# Reading a nanobody interface on a thioesterase

A lone aspartate sat among the arginines of a surface patch on the target, a thioesterase superfamily protein from Myxococcota. It lay in a loop leading into a helix, close to a stretch of nonpolar side chains, so a nanobody placed there faced both charged and oily ground. All structures and binding changes described here came from a computer model judging predicted interfaces, and none was measured.

Target sequence: MSTPLPPLDGHLFGPGQPCFGCGPDHPYGFHLTFAREGDEIVTRFTPGDRYQGPPGIMHGGLVSTLADEVAAWALIGLLGKFGFTASFDAKLHKAVRIGVPLEGRSVITRDARRIVDVAVRIVQDGADAFTGSFRFVVLDQGGAERMLGGPIPDAWKRFCR

Starting nanobody sequence: EVQLVESGGGLVQPGGSLRLSCAASGFTDVFHYMSWVRQAPGKGLEWIGEISEGGTTNYNPSLKSLVTISRDNSKNTLYLQMNSLRAEDTATYYCTALVIDFSPRIQVEEYWGQGTTVTVSS

Predicted structure:
């Protein structure tokens, strides 16, 4: 049996990380953690009741939020870069059920330096529930500060290149 | 509408130097990166390097010692200085811009010039 890789998580961005997807202390968020498996980034998550849309089914927008986080962590975990989501296409093939474990996987499909494309799959019970293609823009520190309207936290700077 | 127009190409002897220019227009309140890319006859595209709006440059490691990218923001002009030219540097050279609009939403657009041809031949 293989030893699991250590998780990648939001502590890489310092204390008080505000992200809904990966923020370790977010009061309502997913608290996702990640692992590298070859050229892929993987997360495992069991959707709680608080994430329902229709009864027993995870809200489709929140499935997309989870997928976006898995996609962004492909850049962080594989390239050491932070990317801003510019666009994505998504297909929700089947309802994601509350209380049932899922696995999210991402892989970089194109690295054009300042534009990075990532494919995401979310699998539940051995079948695709979500597939999507995400496009990120990668900014250096100056670009990121312009995007955010101010200085970025020190822990983020090494990812803005 | 962003427009990019390259100039400065032509015939140059091996060992020579050449400076290409790219006149840019249409950048209004947008963040951008500008780049040089080349395509030798019958070959794929080869990225040469980029310059950020703030002046930071990054180069293809295999070309870094041969080229210098600079810009004149007052003229909206990008330059590519090439030295010690070889026959293998014969290519069409393109100026590109990646334009990023942050508001009201992230919009990313890529623009290409028509290219300028450099021929290195004795």
């Amino acid at each position: 049996m293989s030893t699991p890789l250590p998780p990648l998580d939001g502590h890489l961005f310092g204390p008080g990380q505000p992200c809904f997807g990966c923020g370790p202390d977010h009061p309502y968020g997913f608290h996702l953690t990640f692992a590298r498996e070859g050229d892929e980034i993987v997360t495992r998550f069991t959707p709680g009741d608080r994430y329902q849309g229709p009864p027993g089914i995870m809200h489709g927008g929140l499935v997309s939020t989870l997928a976006d986080e898995v996609a962004a962590w492909a850049l962080i975990g594989l390239l050491g870069k932070f990317g801003f989501t510019a666009s994505f296409d998504a297909k929700l093939h089947k309802a994601v059920r509350i209380g049932v474990p899922l696995e999210g996987r991402s892989v970089i499909t194109r690295d054009a330096r300042r534009i990075v494309d990532v494919a995401v799959r979310i699998v539940q019970d051995g079948a695709d529930a979500f597939t999507g293609s995400f496009r990120f823009v990668v900014l250096d520190q100056g670009g990121a500060e312009r995007m955010l309207g101010g200085p970025i936290p020190d822990a983020w700077k090494r990812f803005c290149r | 509408e962003v427009q990019l127009v390259e100039s400065g190409g032509g015939l140059v002897q091996p060992g020579g130097s050449l400076r290409l220019s790219c006149a840019a227009s249409g950048f209004t309140d947008v963040f951008h990166y500008m780049s040089w890319v080349r395509q030798a006859p019958g070959k794929g595209l080869e990225w040469i390097g980029e310059i950020s709006e703030g002046g930071t440059t990054n180069y293809n490691p295999s070309l870094k010692s041969l080229v210098t990218i600079s810009r004149d923001n007052s003229k909206n002009t990008l330059y590519l200085q090439m030295n010690s030219l070889r026959a293998e540097d014969t290519a069409t050279y393109y100026c590109t811009a990646l334009v990023i609009d942050f508001s009201p939403r992230i919009q990313v657009e890529e623009y290409w010039g028509q290219g300028t041809t450099v021929t290195v031949s004795s």

Residues are numbered sequentially along each chain, without an antibody numbering scheme. At the start, the binder's first binding loop, CDR1, lay against the region around target Asp140. CDR2 paired glutamates with target Arg114 and Arg146, and CDR3 covered nonpolar target residues including Val137 and Met147. Each mutant was built from and compared with the best design up to that point, called the parent sequence.

## 1. Glu50Trp

Glu50Trp, in CDR2, was predicted to weaken binding greatly. The glutamate had formed a salt bridge with target Arg114, and with tryptophan the nanobody could not be placed reliably on the target. Trading a complementary charge for a bulky neutral ring was the likely cause. The parent sequence kept Glu50.

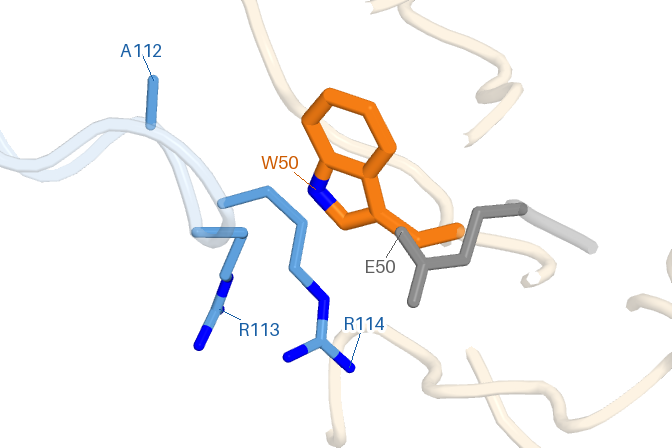
Glu50Trp beside target Arg113 and Arg114, with the old side chain in gray, the new one in orange and target residues in blue. Each close-up shows one of several predicted models, with close polar atoms joined by dashes; the text follows the consensus of the predictions, so the two can differ.

## 2. Tyr33Leu

The CDR1 substitution Tyr33Leu gave a large predicted loss and was dropped. Tyrosine had rested against target Arg114, Leu139 and Asp140, hydrogen bonding to both the backbone and the side chain of the aspartate. The mutant had no dependable bound structure. Because leucine lacks both the flat ring and the hydroxyl, the result could not show which mattered.

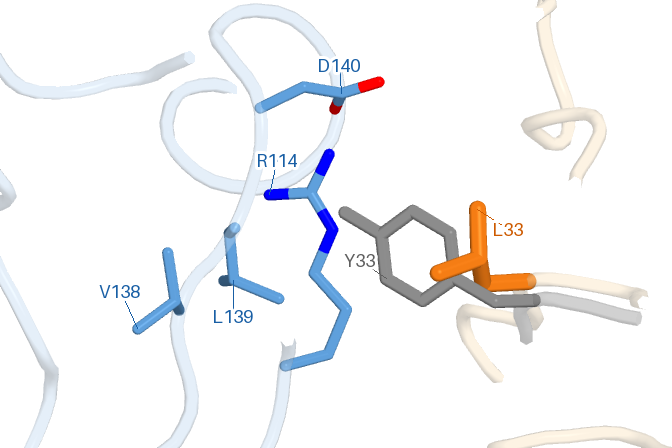
Tyr33Leu with target Arg114, Leu139 and Asp140.

## 3. Asp29Phe, Val30Ser and Phe31Tyr

Together, the CDR1 substitutions Asp29Phe, Val30Ser and Phe31Tyr were predicted to be strongly deleterious. In the parent sequence, Asp29 had made no lasting contact, Val30 had grazed target Arg146, and Phe31 had lain on target Gly143. The mutant's placement was uncertain, and those sparse contacts did not explain so large an effect. The loop may have changed shape, but no single substitution could be blamed, and the set was discarded.

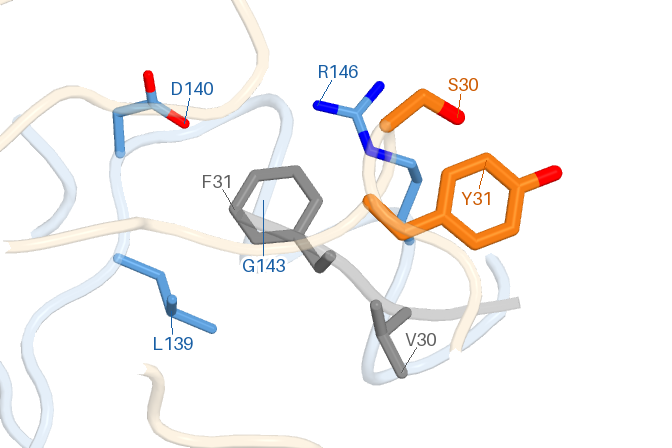
Phe31Tyr and Val30Ser near target Asp140, Gly143 and Arg146.

## 4. Tyr33Gln

With Tyr33Gln, the nanobody was expected to be a much weaker binder. Glutamine can donate and accept hydrogen bonds, so in principle it could have replaced the tyrosine's bonds to target Asp140. No credible complex emerged, however, suggesting that a flexible polar side chain could not stand in for a ring lying against target Arg114 and Leu139. Tyrosine stayed.

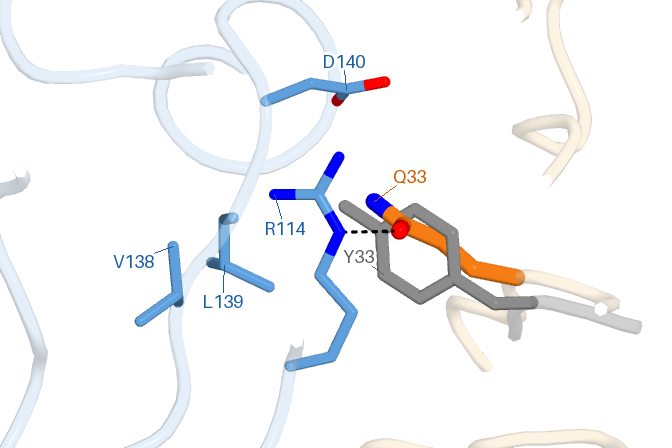
Tyr33Gln beside target Arg114 and the loop from Val138 to Asp140.

## 5. Tyr33Ile

Tyr33Ile was predicted to be highly deleterious and was set aside. The model found no convincing arrangement to replace the tyrosine's contacts with target Arg114, Leu139 and Asp140. Isoleucine is nonpolar, but it branches near the backbone and offers no flat face. Taken with leucine, it implied that hydrophobicity alone was insufficient here.

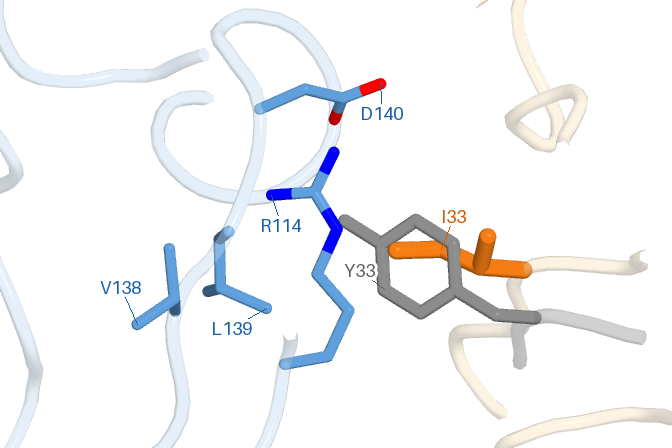
Tyr33Ile with target Arg114, Val138, Leu139 and Asp140.

## 6. Ile106Met

In CDR3, Ile106Met was predicted to be neutral. Isoleucine had touched target Ala86 and Met147, and the longer, more flexible methionine kept both while reaching target Phe84 and Val137. This nonpolar patch seemed to accept either shape, and touching more residues did not amount to a better interface. The parent sequence was unchanged.

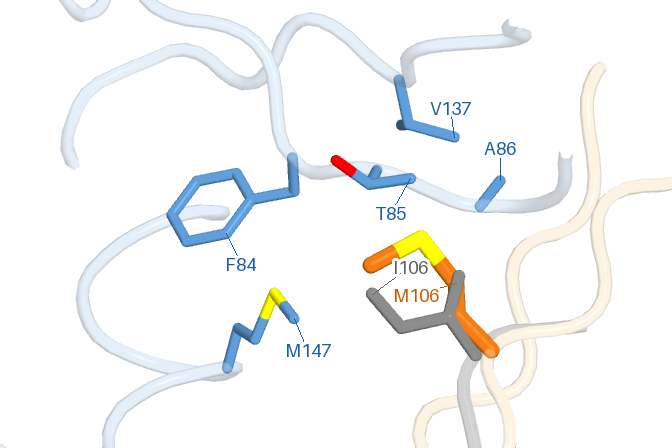
Ile106Met among target Phe84, Ala86, Val137 and Met147.

## 7. Glu50Asp, Phe102Tyr and Ile106Val

Combining Glu50Asp in CDR2 with Phe102Tyr and Ile106Val in CDR3 left predicted binding about the same. Aspartate preserved the salt bridge to target Arg114. Tyr102 stayed on target Arg146 and Met147 but lost Leu139, while Val106 kept target Met147 and exchanged Ala86 for Phe84 and Val137. Elsewhere, binder Phe31 lost contact with target Gly143.

Each substitution conserved its residue's acidic, aromatic or aliphatic character, which may explain the tolerance, although opposing effects could have cancelled. None was carried forward.

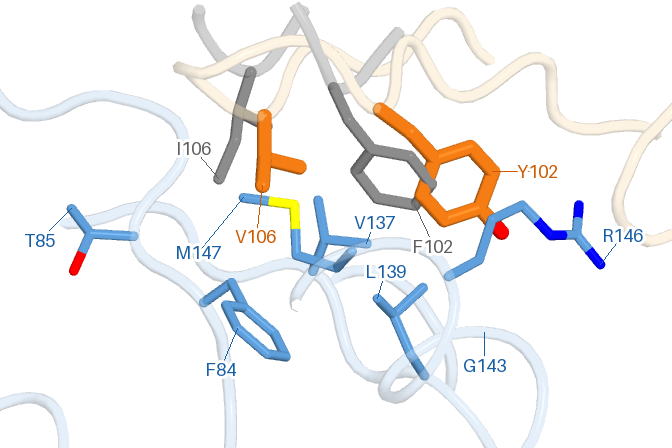
Ile106Val and Phe102Tyr with target Phe84, Val137, Leu139, Arg146 and Met147.

## 8. Tyr33Phe

Tyr33Phe was predicted to strengthen binding. Removing the hydroxyl cost the hydrogen bonds to target Asp140, but the ring still lay against Arg114, Leu139 and Asp140. Other binder residues gained contacts: Ser52 hydrogen bonded to target Asp140, Phe31 reached target Gly142, and Ile100 met target Leu139.

Set beside leucine, glutamine and isoleucine, this result pointed to the aromatic ring as the important feature. A hydroxyl must shed water to enter an interface, so its hydrogen bonds may bring little net benefit, especially when another residue can satisfy the same partner. Phe33 entered the parent sequence.

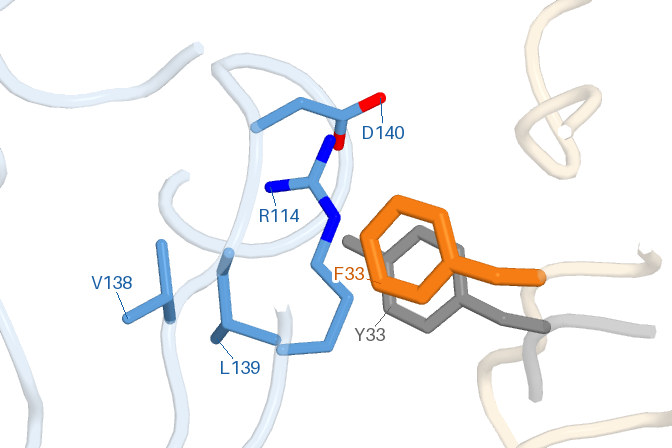
Tyr33Phe against target Arg114, Leu139 and Asp140.

## 9. Phe31Tyr

On its own, Phe31Tyr produced a predicted gain and was retained. Phenylalanine had covered target Gly142 and Gly143, where the absence of side chains exposes the helix backbone. Tyrosine kept that footing, extended to target Asp140 and Arg146, and hydrogen bonded to Asp140 and the backbone of Gly143. Binder Thr56 also came against Asp140 and formed a hydrogen bond with it.

Here a hydroxyl apparently found partners without displacing its ring. The predicted loss in mutant 3 therefore probably arose from the accompanying substitutions or from the different background, which still had Tyr33.

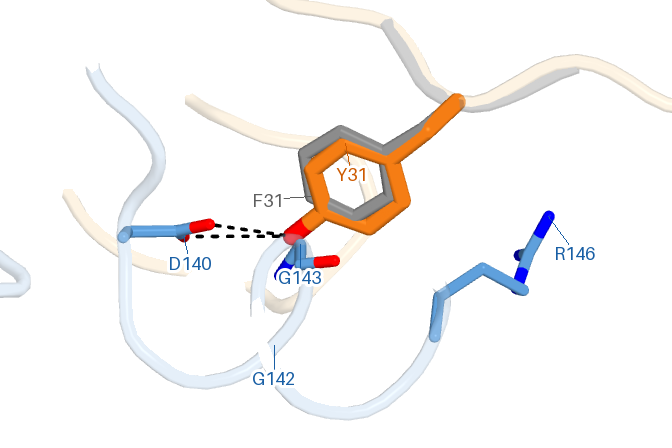
Phe31Tyr with target Asp140, Gly142, Gly143 and Arg146.

## 10. Phe33Lys, Thr56Tyr and Phe102Leu

Phe33Lys, Thr56Tyr and Phe102Leu, one in each CDR, were together predicted to weaken binding severely. No trustworthy bound arrangement remained. The set removed the ring beside target Arg114, the threonine bonded to target Asp140, and the ring on target Leu139, Arg146 and Met147. A lysine next to an arginine could also have caused repulsion, but the contributions could not be separated. All three were rejected.

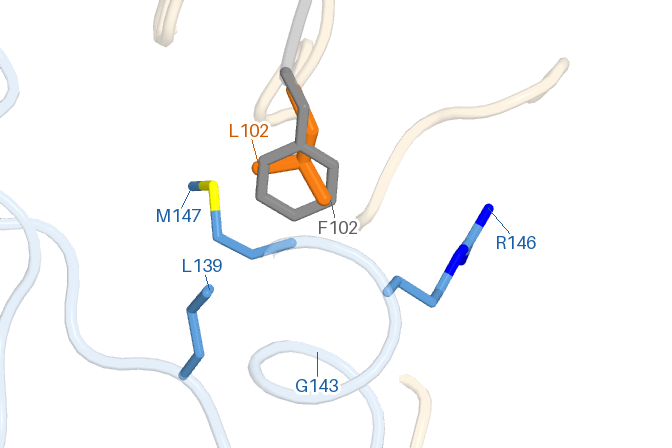
Phe102Leu near target Leu139, Arg146 and Met147.

## 11. Ser52Asn

The CDR2 mutant Ser52Asn was expected to be a weaker binder. Asparagine kept the hydrogen bond to target Asp140, yet binder Tyr31 no longer nestled against that aspartate, and binder Thr56 lost both its packing and its hydrogen bond there. The amide apparently preserved its own contact at its neighbors' expense, so serine remained.

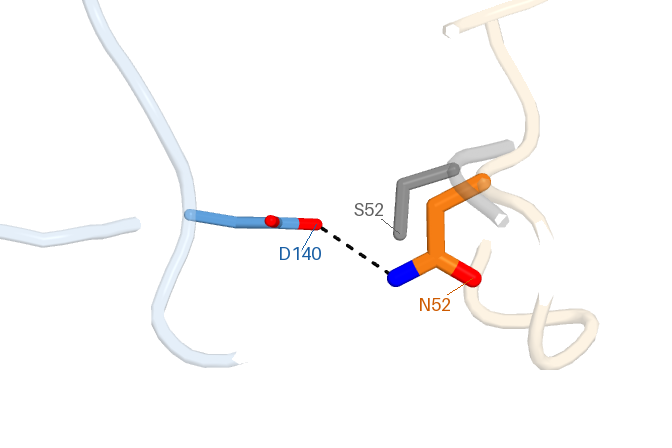
Ser52Asn beside target Asp140.

## 12. Val30Ala, Phe33Tyr and Ser52Glu

The combination of Val30Ala, Phe33Tyr and Ser52Glu was predicted to be neutral. Position 30 lost its backbone hydrogen bond to target Arg146, while Tyr33 restored hydrogen bonds to target Asp140. Glu52 gave up serine's hydrogen bond and formed a salt bridge with target Arg114, but also brought its negative charge close to Asp140.

Elsewhere in the binder, Ile106 gained target Phe84, Glu53 lost its salt bridge to target Arg146, and Tyr31 packing and Thr56 hydrogen bonding at Asp140 disappeared. Gains and losses plausibly balanced, and the parent sequence stood.

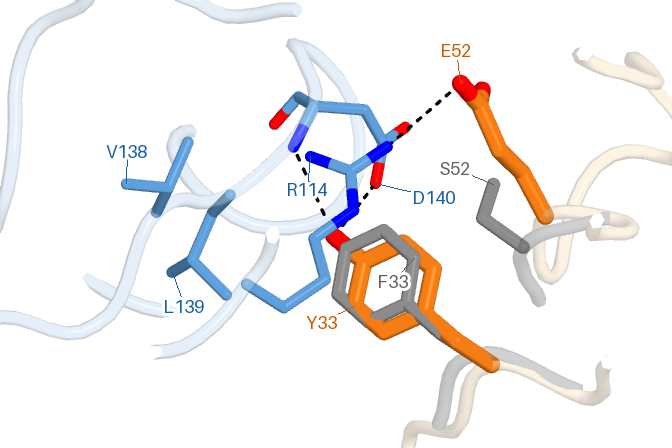
Phe33Tyr and Ser52Glu with target Arg114, Leu139 and Asp140.

## 13. Glu50Tyr, Glu53Val and Phe102Tyr

Glu50Tyr, Glu53Val and Phe102Tyr brought a large predicted loss and were not kept. The complex could not be modelled with confidence. Both CDR2 glutamates that had paired with target Arg114 and Arg146 were gone. Since Phe102Tyr had been tolerated within mutant 7, the missing charges were the likelier cause, though neither replacement was tested alone.

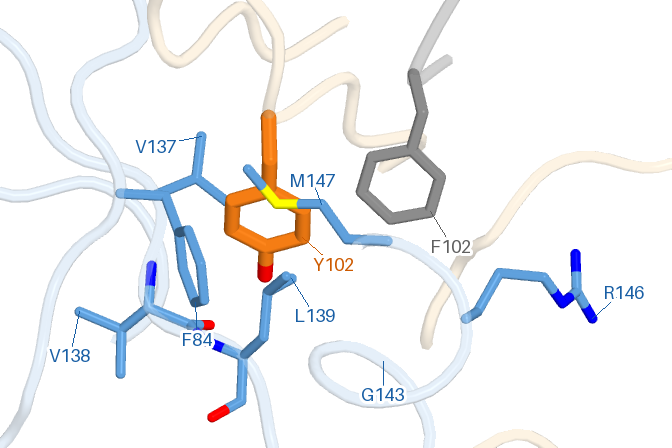
Phe102Tyr, laid onto the earlier design's pose, near target Leu139, Arg146 and Met147.

## 14. Ile106Leu

Ile106Leu made no appreciable difference to predicted binding. In this parent sequence, isoleucine already touched target Ala86, Val137 and Met147, and leucine added Phe84. As with methionine, the patch appeared indifferent to the exact shape of a medium-sized nonpolar side chain. The mutant did not replace the parent sequence.

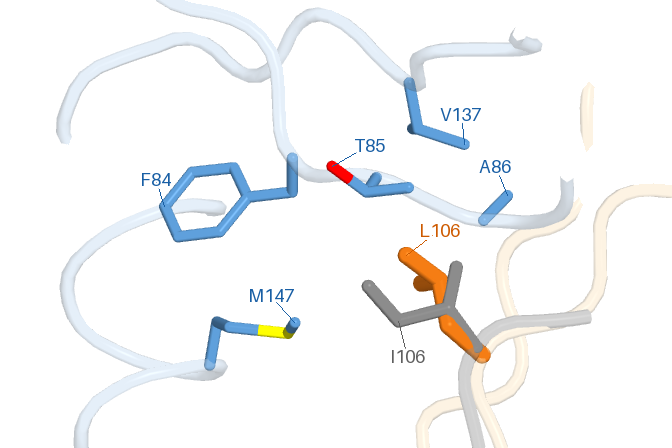
Ile106Leu among target Phe84, Ala86, Val137 and Met147.

## 15. Tyr31Asp

Tyr31Asp was predicted to be strongly deleterious. Aspartate formed a salt bridge with target Arg146 but surrendered the tyrosine's hydrogen bonds and its cover over target Asp140, Gly142 and Gly143. Binder Thr56 also lost its hold on Asp140, and binder Phe102 came away from Arg146. A new charge pair apparently could not repay the loss of a well-seated ring, and Tyr31 stayed.

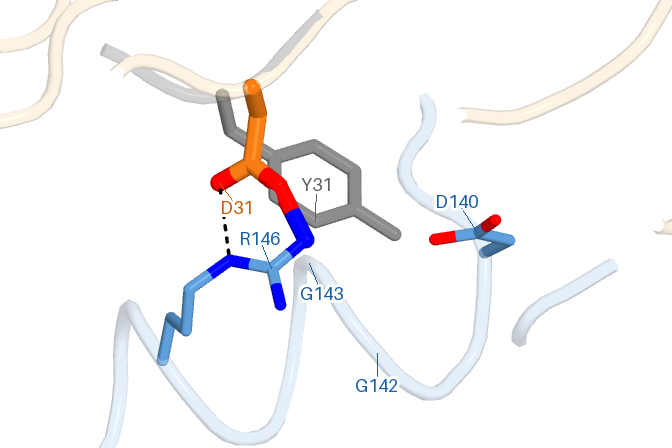
Tyr31Asp with target Asp140, Gly142, Gly143 and Arg146.

## 16. Ser52Arg

Ser52Arg was expected to make a far weaker binder and was discarded. Serine had hydrogen bonded to target Asp140, whereas the mutant had no well-defined position on the target. Arginine might seem a natural partner for an aspartate, but target Arg114 and Arg161 were also nearby. Repulsion, crowding or both probably outweighed any attraction.

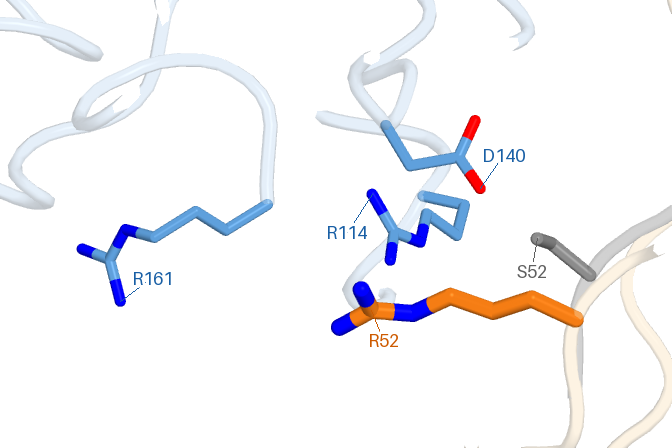
Ser52Arg near target Arg114, Asp140 and Arg161.

## 17. Glu50Arg

The charge reversal Glu50Arg led to a steep predicted loss. It replaced the salt bridge partner of target Arg114 with another positive charge, and no reliable complex was obtained. Of the replacements tried here, only aspartate had appeared in a tolerated mutant, which suggested a need for an acid. Glu50 was kept.

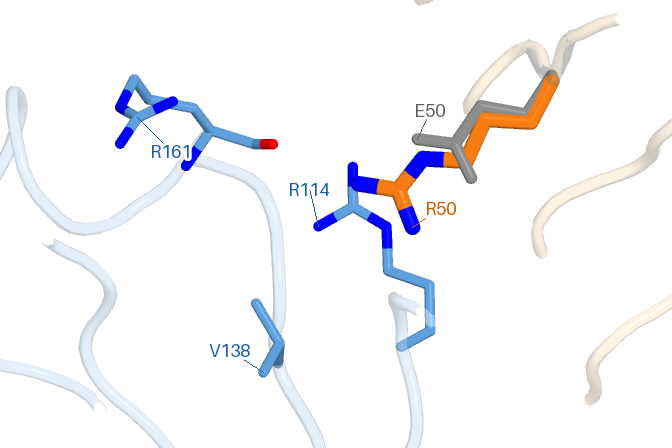
Glu50Arg, laid onto the earlier design's pose, with target Arg114, Val138 and Arg161.

## 18. Arg105Tyr, Ile106Leu and Val108Ala

The CDR3 substitutions Arg105Tyr, Ile106Leu and Val108Ala were jointly predicted to be beneficial, and all were adopted. Arg105 had made no persistent contact, whereas tyrosine hydrogen bonded to the backbone of target Thr85 and leaned on Met147. Leu106 again added target Phe84. Val108 had rested on target Ile115 and Val137, but alanine only brushed Ile115.

Ile106Leu alone had been predicted to be neutral, so the new tyrosine contacts were a plausible source of the gain. An effect of Ala108, or cooperation among the three, could not be excluded.

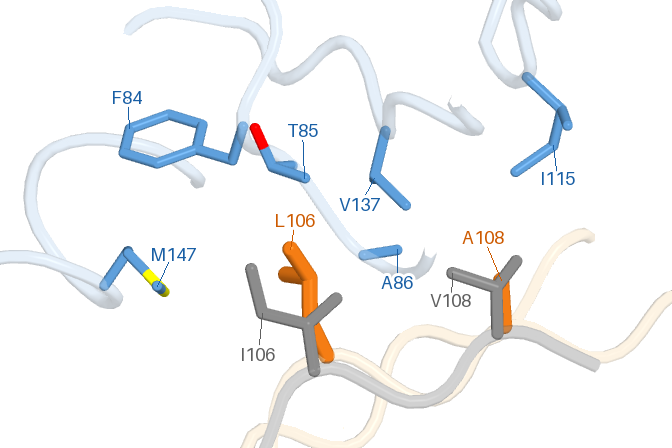
Ile106Leu and Val108Ala with target Phe84, Ala86, Ile115, Val137 and Met147.

## The best design

Mutant 18 was the best of the series and was expected to be a much stronger binder than the starting nanobody. It carried Phe31Tyr, Tyr33Phe, Arg105Tyr, Ile106Leu and Val108Ala, and its interface was predicted with confidence.

Final nanobody sequence: EVQLVESGGGLVQPGGSLRLSCAASGFTDVYHFMSWVRQAPGKGLEWIGEISEGGTTNYNPSLKSLVTISRDNSKNTLYLQMNSLRAEDTATYYCTALVIDFSPYLQAEEYWGQGTTVTVSS

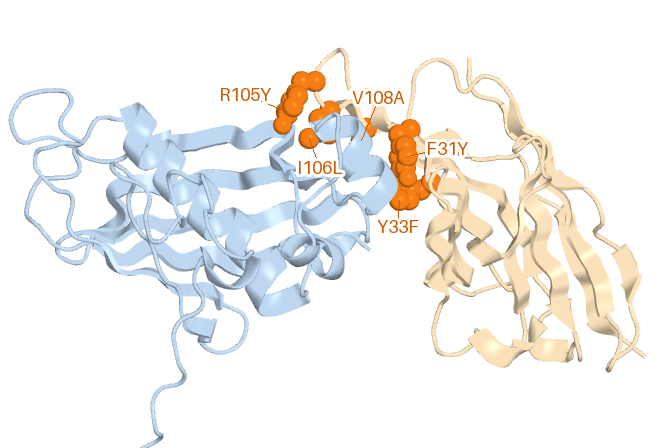
The whole final complex, with the target in pale blue, the binder in pale orange and side chains that differ from the start as orange spheres.

## What this target wanted from a binder

The predictions favored aromatic rings at binder positions 31 and 33, around target Asp140. Tyrosine did best at 31, where it covered the helix glycines and made hydrogen bonds, while phenylalanine did best at 33. The same hydroxyl was thus worth adding at one position and removing at another. Binder Ser52 and Thr56 supplied further hydrogen bonds to the aspartate.

They also favored an acid at binder position 50, facing target Arg114. Binder Glu53 made a similar pair with target Arg146, though it was never changed alone. In CDR3, the preferred design placed a ring at 102 against target Leu139, Arg146 and Met147, and a nonpolar side chain at 106, where several shapes were tolerated. Binder Tyr105 and Ala108 were supported only as part of a combination.

The predictions argued against nonaromatic residues at binder position 33, aspartate at 31, bulky neutral or positive residues at 50, and asparagine or arginine at 52. Across the series, they favored changes that preserved the neighboring contacts around target Asp140 over those that gained a new bond at their expense.